The target is a VRR-NUC domain-containing protein, or possibly one domain of it. Its site spans helices and strands, mixing charged side chains with hydrophobic ones. All structures and binding outcomes here are computational predictions, presumably reasonable guesses rather than measured results.

Target sequence: MREREIEQKLKKETEKQRGMCFKFLSSVSGVPDRILLLPGGLVIFVELKKEGEKPRKLQEVQMRKIRELGFRVRVVDSEQGIQELMREIEDWKS

Starting antibody Fv: VH: QVQLQQSDAELVKPGASVKISCKASGYTITSSEMHWVKQKPEQGLEWIGYIILSSGETKYNEKFKGKATLTADKSSSTAYMQLNSLTSEDSAVYFCKMELARYWGQGTTLTVSS VL: DIVMTQSQKFMSTSLGNRVSVTCKASQNIGNNLAWFQQKPGQSPKTLIYSASRRHSGVPDRFTGSGSGTDFTLTINNVQSEDLAEYFCQQAILGTITFGGGTKLEIK

Here is the predicted structure of the unmutated complex.
Amino acid sequence: MREREIEQKLKKETEKQRGMCFKFLSSVSGVPDRILLLPGGLVIFVELKKEGEKPRKLQEVQMRKIRELGFRVRVVDSEQGIQELMREIEDWKS
Amino acid sequence: QVQLQQSDAELVKPGASVKISCKASGYTITSSEMHWVKQKPEQGLEWIGYIILSSGETKYNEKFKGKATLTADKSSSTAYMQLNSLTSEDSAVYFCKMELARYWGQGTTLTVSS
Amino acid sequence: DIVMTQSQKFMSTSLGNRVSVTCKASQNIGNNLAWFQQKPGQSPKTLIYSASRRHSGVPDRFTGSGSGTDFTLTINNVQSEDLAEYFCQQAILGTITFGGGTKLEIK
């Protein structure tokens, strides 16, 4: 699955959860490129990758910093990863 | 379906070390936090720390720095917790749990006995 | 560190009654509070998240309330299967602290 297809699927599935999926643009290098906003005030940062592709070291540094502030960060590279993330969201808010 | 399977109960002597495992199956997001929690009889739960399976990133409760070491094998989706310099105060049930609280391991009972 | 205090360690009640378990945070945590239930010999199970939202499959008789520093878990129409220990948890700033727990006994 190409990154664009993964992104489109992520957005569609987030909207089914009554959430929003935005492209997140930052001047700071390595920050996750998507933000999910879900009912109940749940915020999840998502780094999209092509299938099998792993985060670069700079991205891992930024993800650690974001987690240290108490926010959730996920790396998604497959449709299965999207479905698992949606299940986590359902478990959170239901 | 997601399962967290922990290693079997351990009976060890004071001063030894032990390594407890937690294998995640049915779950492919390895960027989620795998937390470790201690529960002593008639005492509350204490958070030990977390590890990110995919990166090895860790965060510890200051109380457990030097006592616990968290590691992971991302190829087997297994988290490990090593406890050093064991004393009777380390006798407890130890749980792993995934982010968002729904997925708990079955617990591993550690008994430190002379 | 954020200290979570459950002032009652034991509570006793009868079937059908209402009980309230309290939890106090040492500083304002907004609604970042979860409640969970642990039956003897079992792993904890989530009841309430975000202070007042029931987790999937949790009966309506469990309700959570409060915000800031003072939180309450209310169990209406107590059933025999509610015999358990109840803990609050906060996870603000990426660290977790738990309340000391409240054991519910049913006469």

Numbering runs sequentially along each chain rather than by an antibody scheme. Antibody residues are marked heavy or light, and all others are the target's.

## Step 1: Heavy I29F + heavy E99L

Problem: Heavy I29 rests against G81, E84 and L85, while heavy E99 forms a salt bridge with R72. How do phenylalanine and leucine fare?

Solution: The calculation strongly disfavors them. No reliable pose emerges, so crowding by the ring and loss of the salt bridge are only possible explanations.

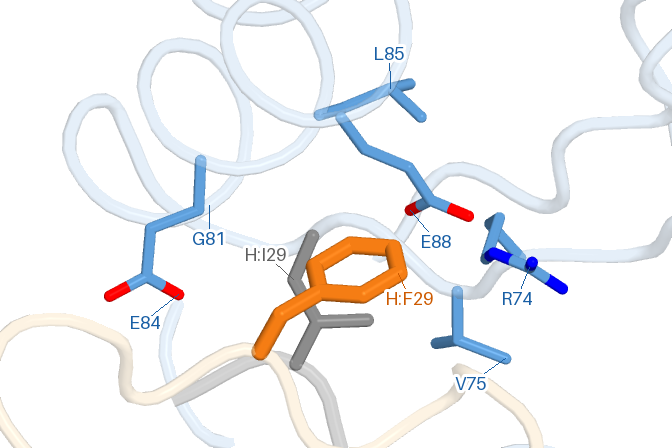
Heavy I29F near G81, E84 and L85, with the old side chain gray, the new one orange and target residues blue. Each close-up shows one of several predicted models, with close polar atoms joined by dashes; the text counts only contacts that most of the models share.

## Step 2: Heavy I52L + light L93M

Problem: Heavy I52 lies against R67, and light L93 grazes E68, L69 and G70. Do these hydrophobic swaps matter?

Solution: Predicted binding is essentially unchanged, and the starting design remains the current lead. Both replacements keep the old contacts, suggesting some tolerance of shape.

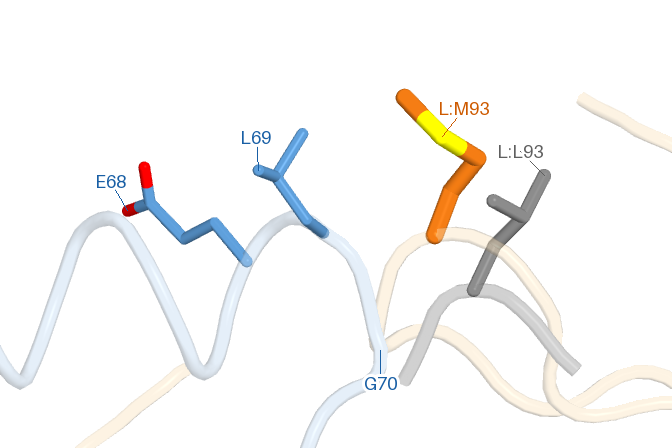
Light L93M beside E68, L69 and G70.

## Step 3: Heavy I29Y + heavy R102K

Problem: Heavy I29 touches G81, E84 and L85, and heavy R102 touches D91. What happens with tyrosine and lysine?

Solution: The predicted effect is about neutral, and neither is kept. Tyrosine holds on to E84 but leaves G81 and L85, while the lysine backbone hydrogen-bonds to D91. Gains and losses may cancel.

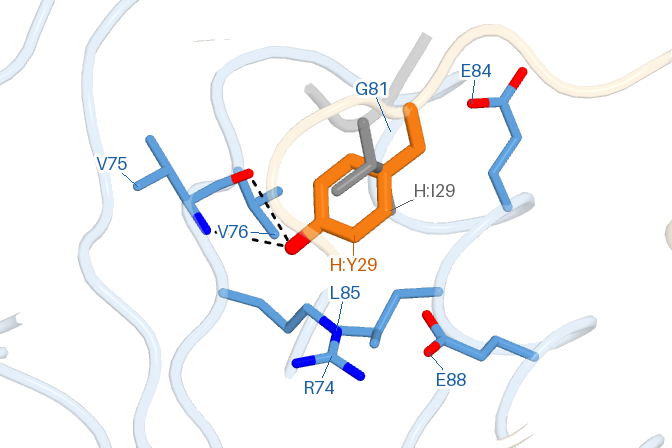
Heavy I29Y near G81, E84 and L85.

## Step 4: Heavy T28N + heavy L100I

Problem: Heavy T28 hydrogen-bonds to E84, and heavy L100 nestles among R72, E88 and W92. What do these modest substitutions do?

Solution: Predicted binding is weaker. The model cannot place the antibody confidently, leaving the cause open.

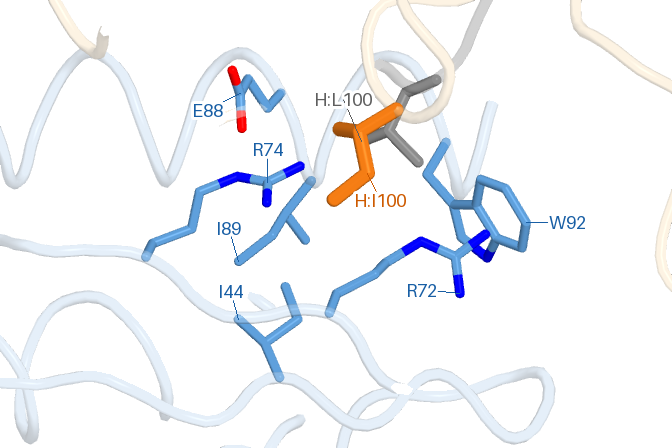
Heavy L100I among R72, E88 and W92.

## Step 5: Heavy K59R + light H55R

Problem: Heavy K59 only brushes E68, while light H55 sits against D91. How does arginine do at both positions?

Solution: Predicted binding is greatly improved, and this becomes the current lead. Heavy R59 lies against E68 and hydrogen-bonds to its backbone, whereas light R55 merely skims S94. Arginine's reach and hydrogen-bond donors plausibly help at E68, although neither substitution is tested alone.

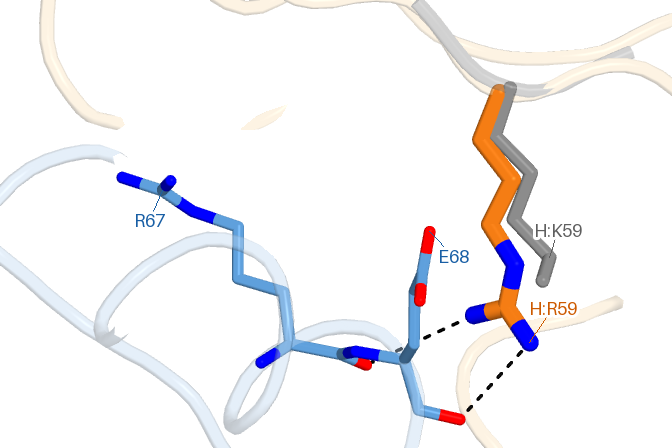
Heavy K59R beside R67 and E68.

## Step 6: Heavy E57T

Problem: Heavy E57 contacts R64 and forms a salt bridge with R67. What does a short, neutral threonine change?

Solution: Predicted binding is much weaker. Threonine still touches R64 but cannot pair with the charge of R67, which probably explains the drop.

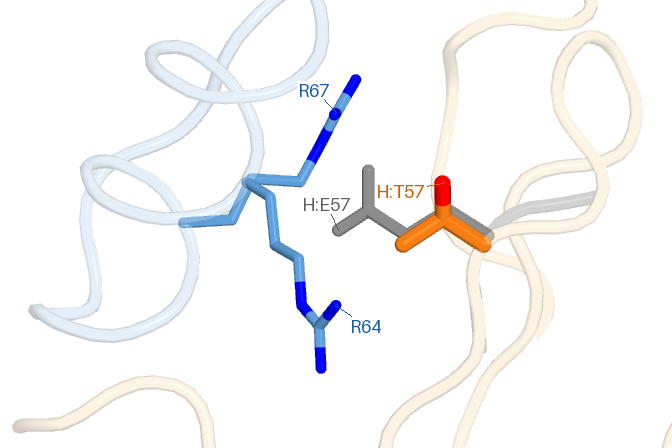
Heavy E57T beside R64 and R67.

## Step 7: Heavy I52L + light S50F

Problem: Heavy I52 touches R67, and light S50 hardly reaches W92. How do leucine and phenylalanine compare?

Solution: The pair is disfavored by the calculation. Leucine stays on R67 and phenylalanine meets G40, G41 and W92, but heavy S31 and heavy R102 lose hydrogen bonds. Since leucine is tolerated in step 2, the ring is the likelier cause, perhaps by shifting the fit.

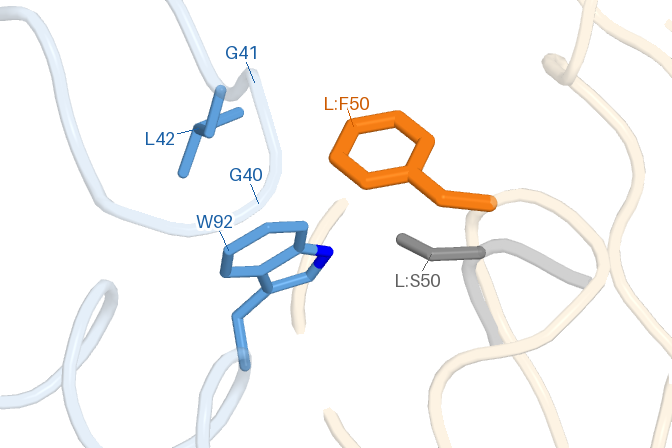
Light S50F near G40, G41, L42 and W92.

## Step 8: Heavy R102P

Problem: Heavy R102 now touches W92 and hydrogen-bonds to the backbones of D91 and W92. What follows from placing proline here?

Solution: The predicted effect is positive, and proline joins the current lead. It scarcely touches D91, but the heavy L100 backbone gains a hydrogen bond to E88, light R55 bonds to the D91 backbone, and heavy E33 pairs with R72. Proline may hold the loop in a useful shape.

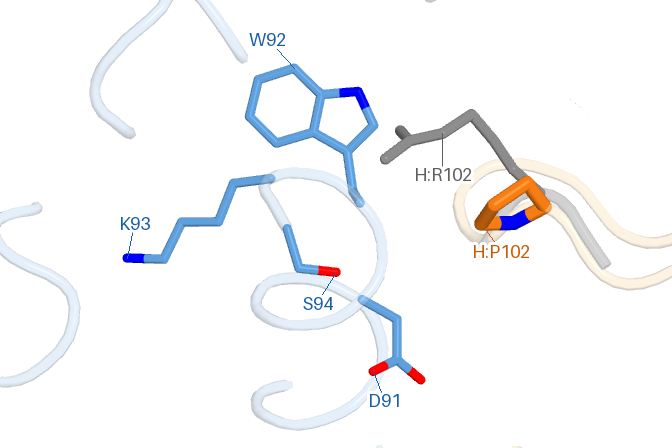
Heavy R102P near D91 and W92.

## Step 9: Light Y49E

Problem: Framework residue light Y49 rests on W92 and K93 and hydrogen-bonds to the K93 backbone. How does glutamate compare?

Solution: Predicted binding stays about level, and tyrosine is retained. Glutamate hydrogen-bonds to W92, which may offset the lost ring contacts.

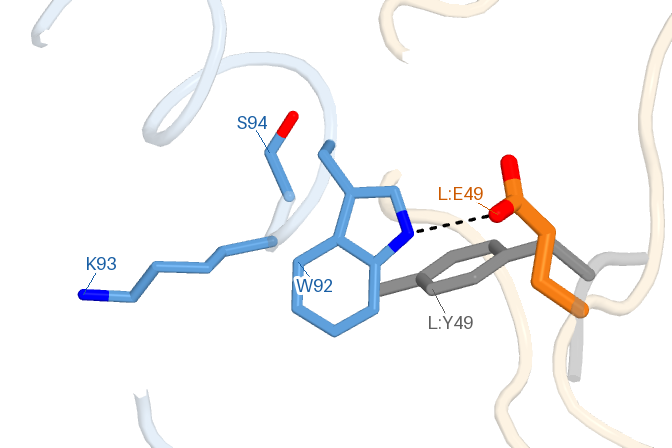
Light Y49E beside W92, K93 and S94.

## Step 10: Heavy S32R + heavy R59D

Problem: Heavy S32 touches R74, and heavy R59 touches E68. What comes of adding one charge and reversing another?

Solution: The predicted effect is strongly negative. Heavy R32 forms a salt bridge with E88 but sits near the positive R74, while heavy D59 has no lasting contact. Repulsion and the lost hold on E68 could both contribute.

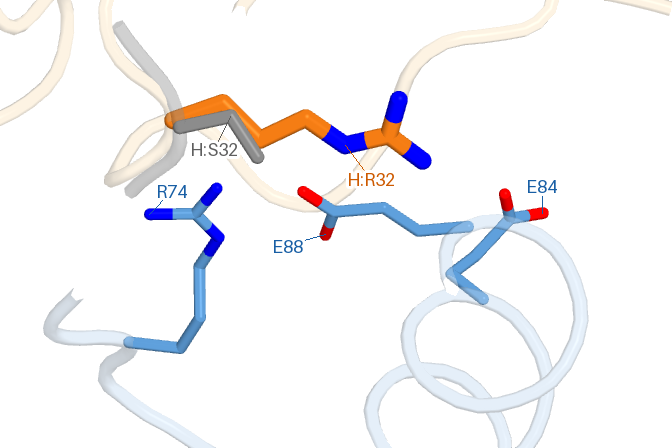
Heavy S32R near R74, E84 and E88.

## Step 11: Heavy E99Y + heavy P102S

Problem: Heavy E99 pairs with R72, and heavy P102 grazes D91. What do tyrosine and serine bring?

Solution: Predicted binding is sharply reduced. Neither new residue keeps a consistent target contact. The missing salt bridge, a looser loop or both may be responsible.

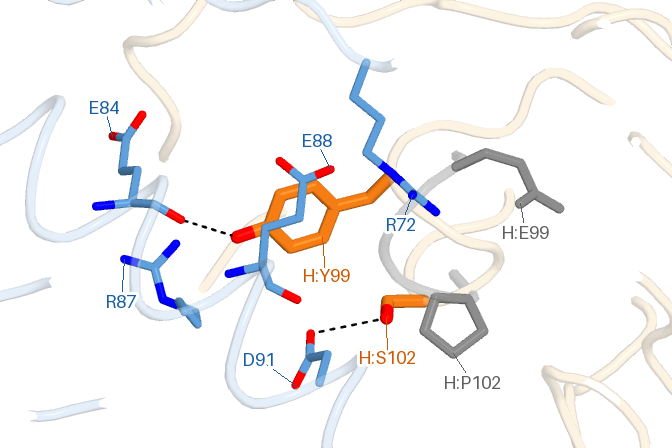
Heavy E99Y + heavy P102S with R72, E88 and D91.

## Step 12: Heavy Y27F + heavy E57T

Problem: Heavy Y27 lies against E84 and R87, while heavy E57 engages R64 and R67. How does threonine fare when the tyrosine also loses its hydroxyl?

Solution: The combination is strongly disfavored by the calculation. Phenylalanine makes no stable contact, and threonine keeps only R64. Heavy E57T could account for this alone, so the hydroxyl's value remains uncertain.

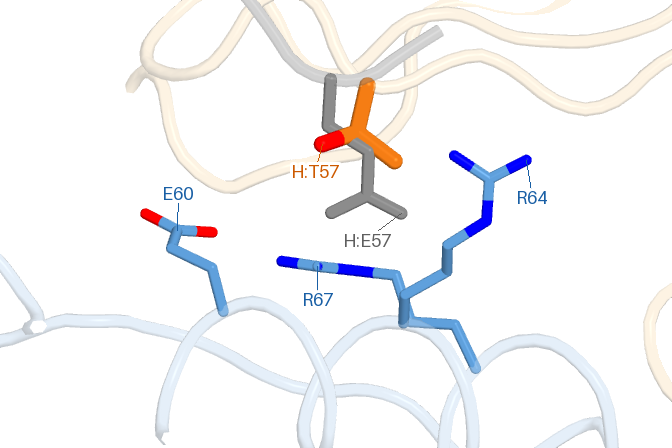
Heavy E57T near E60, R64 and R67.

## Step 13: Heavy L100I

Problem: Heavy L100 now contacts L42, E88 and W92, with its backbone bonded to E88. Does moving its branch point matter?

Solution: Predicted binding is far weaker. Isoleucine touches I44, R72, R74, E88 and W92, but loses L42 and the backbone hydrogen bond. Branching nearer the backbone may reseat the loop less comfortably, despite the wider set of neighbors.

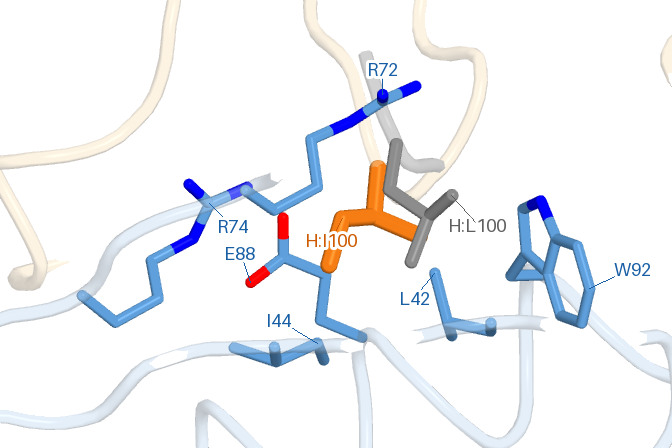
Heavy L100I among L42, I44, E88 and W92.

## Step 14: Heavy S32D

Problem: Heavy S32 sits against the positive R74. What does a negative aspartate do there?

Solution: It has a large negative predicted effect. A salt bridge with R74 forms, but the aspartate also lies close to E88. Together with step 10, this suggests that either charge meets a repelling neighbor here.

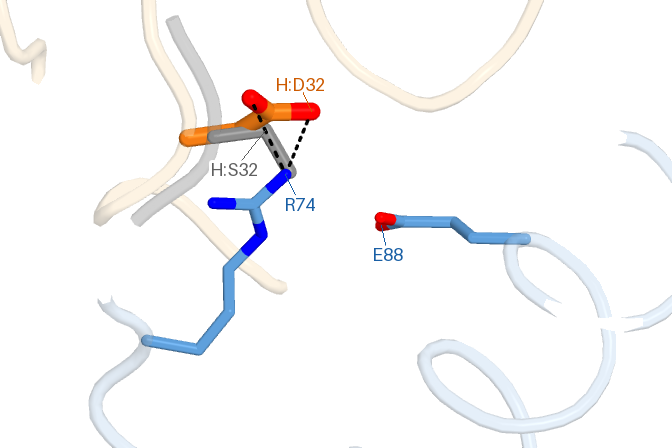
Heavy S32D beside R74 and E88.

## Step 15: Heavy I52V

Problem: Heavy I52 leans on R67. What does trimming a carbon do?

Solution: Predicted binding is about unchanged, and isoleucine stays. Valine reaches R67 just as leucine does, so the exact aliphatic shape seems unimportant.

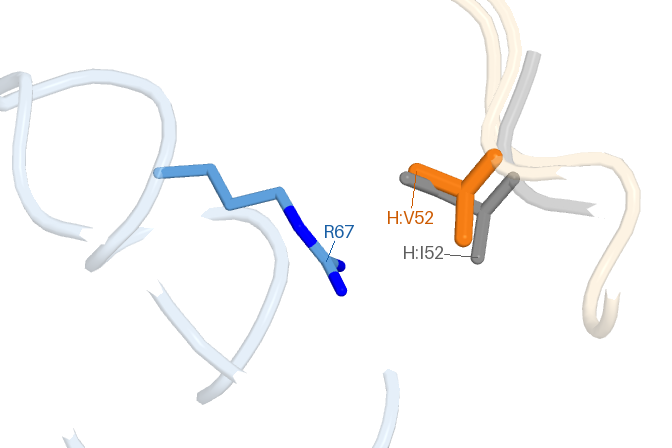
Heavy I52V beside R67.

## Step 16: Heavy I29V + light G30N

Problem: Heavy I29 now touches R74 and L85, while light G30 has no regular target partner. How do valine and asparagine fare?

Solution: The calculation favors the pair, and both enter the current lead. Valine contacts R74, E84 and E88, while asparagine remains without a partner. Heavy Y27 gains hydrogen bonds to D91 and the R87 backbone, although heavy E33 loses its salt bridges. The smaller valine may let its loop settle, but asparagine could contribute indirectly.

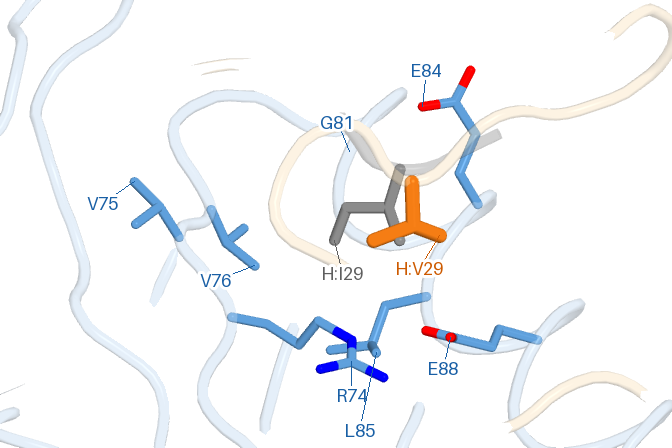
Heavy I29V near R74, E84, L85 and E88.

## Step 17: Heavy R59K + light A91Y

Problem: Heavy R59 touches E68 and bonds to its backbone, while light A91 makes no lasting contact. What happens with lysine and tyrosine?

Solution: Predicted binding is greatly reduced. Lysine only grazes E68, and tyrosine presses against R72. The lost arginine contact fits step 5, though the added ring may also interfere.

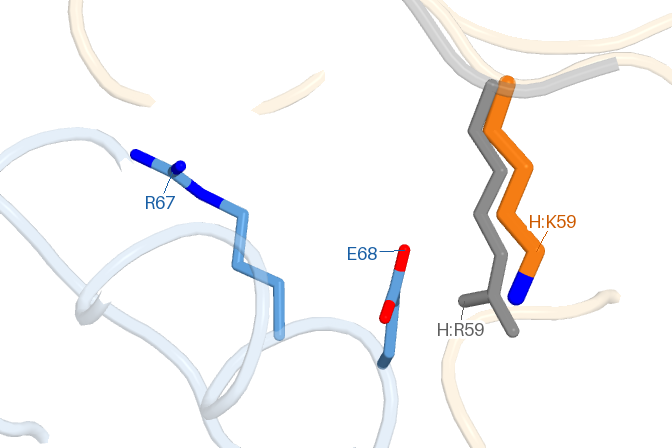
Heavy R59K beside R67 and E68.

## What the target wants

The best design comes from step 16 and carries heavy I29V + heavy K59R + heavy R102P + light G30N + light H55R. Its predicted binding is far stronger than at the start, and its interface is modelled with confidence.

Final sequence: VH: QVQLQQSDAELVKPGASVKISCKASGYTVTSSEMHWVKQKPEQGLEWIGYIILSSGETRYNEKFKGKATLTADKSSSTAYMQLNSLTSEDSAVYFCKMELAPYWGQGTTLTVSS VL: DIVMTQSQKFMSTSLGNRVSVTCKASQNINNNLAWFQQKPGQSPKTLIYSASRRRSGVPDRFTGSGSGTDFTLTINNVQSEDLAEYFCQQAILGTITFGGGTKLEIK

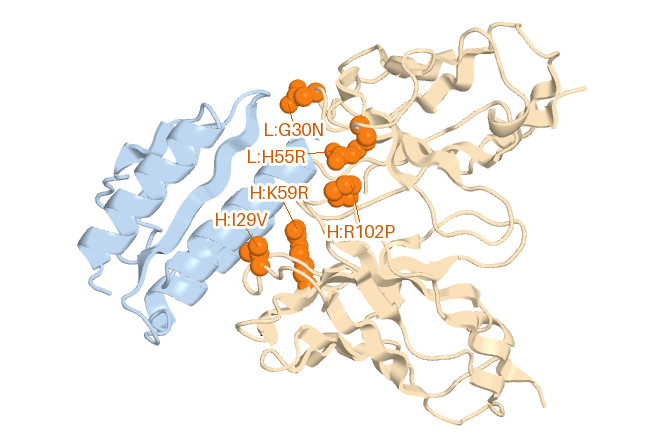
The final complex, with the target pale blue, the antibody pale orange and side chains that differ from the start as orange spheres.

The predictions favor acids facing the target's arginines: heavy E57 at R67 and, on evidence from paired substitutions only, heavy E99 at R72 and R74. They also favor leucine at heavy 100 against L42 and W92, proline at heavy 102, and a small, neutral serine at heavy 32. Arginine at heavy 59, reaching E68, and a compact valine at heavy 29 appear useful, though neither is isolated. Heavy 52 seems to accept several aliphatic side chains.

Heavy Y27 lies along the helix from E84 to D91, while light Y49, light R55 and light S56 hydrogen-bond to the backbone at the target's C-terminal end.

The predictions argue against removing those acids, charging heavy 32 or putting isoleucine at heavy 100, and more tentatively against aromatic rings at light 50 and light 91. On this surface, an added contact seems worthwhile only if it suits the neighboring charges and preserves the surrounding fit.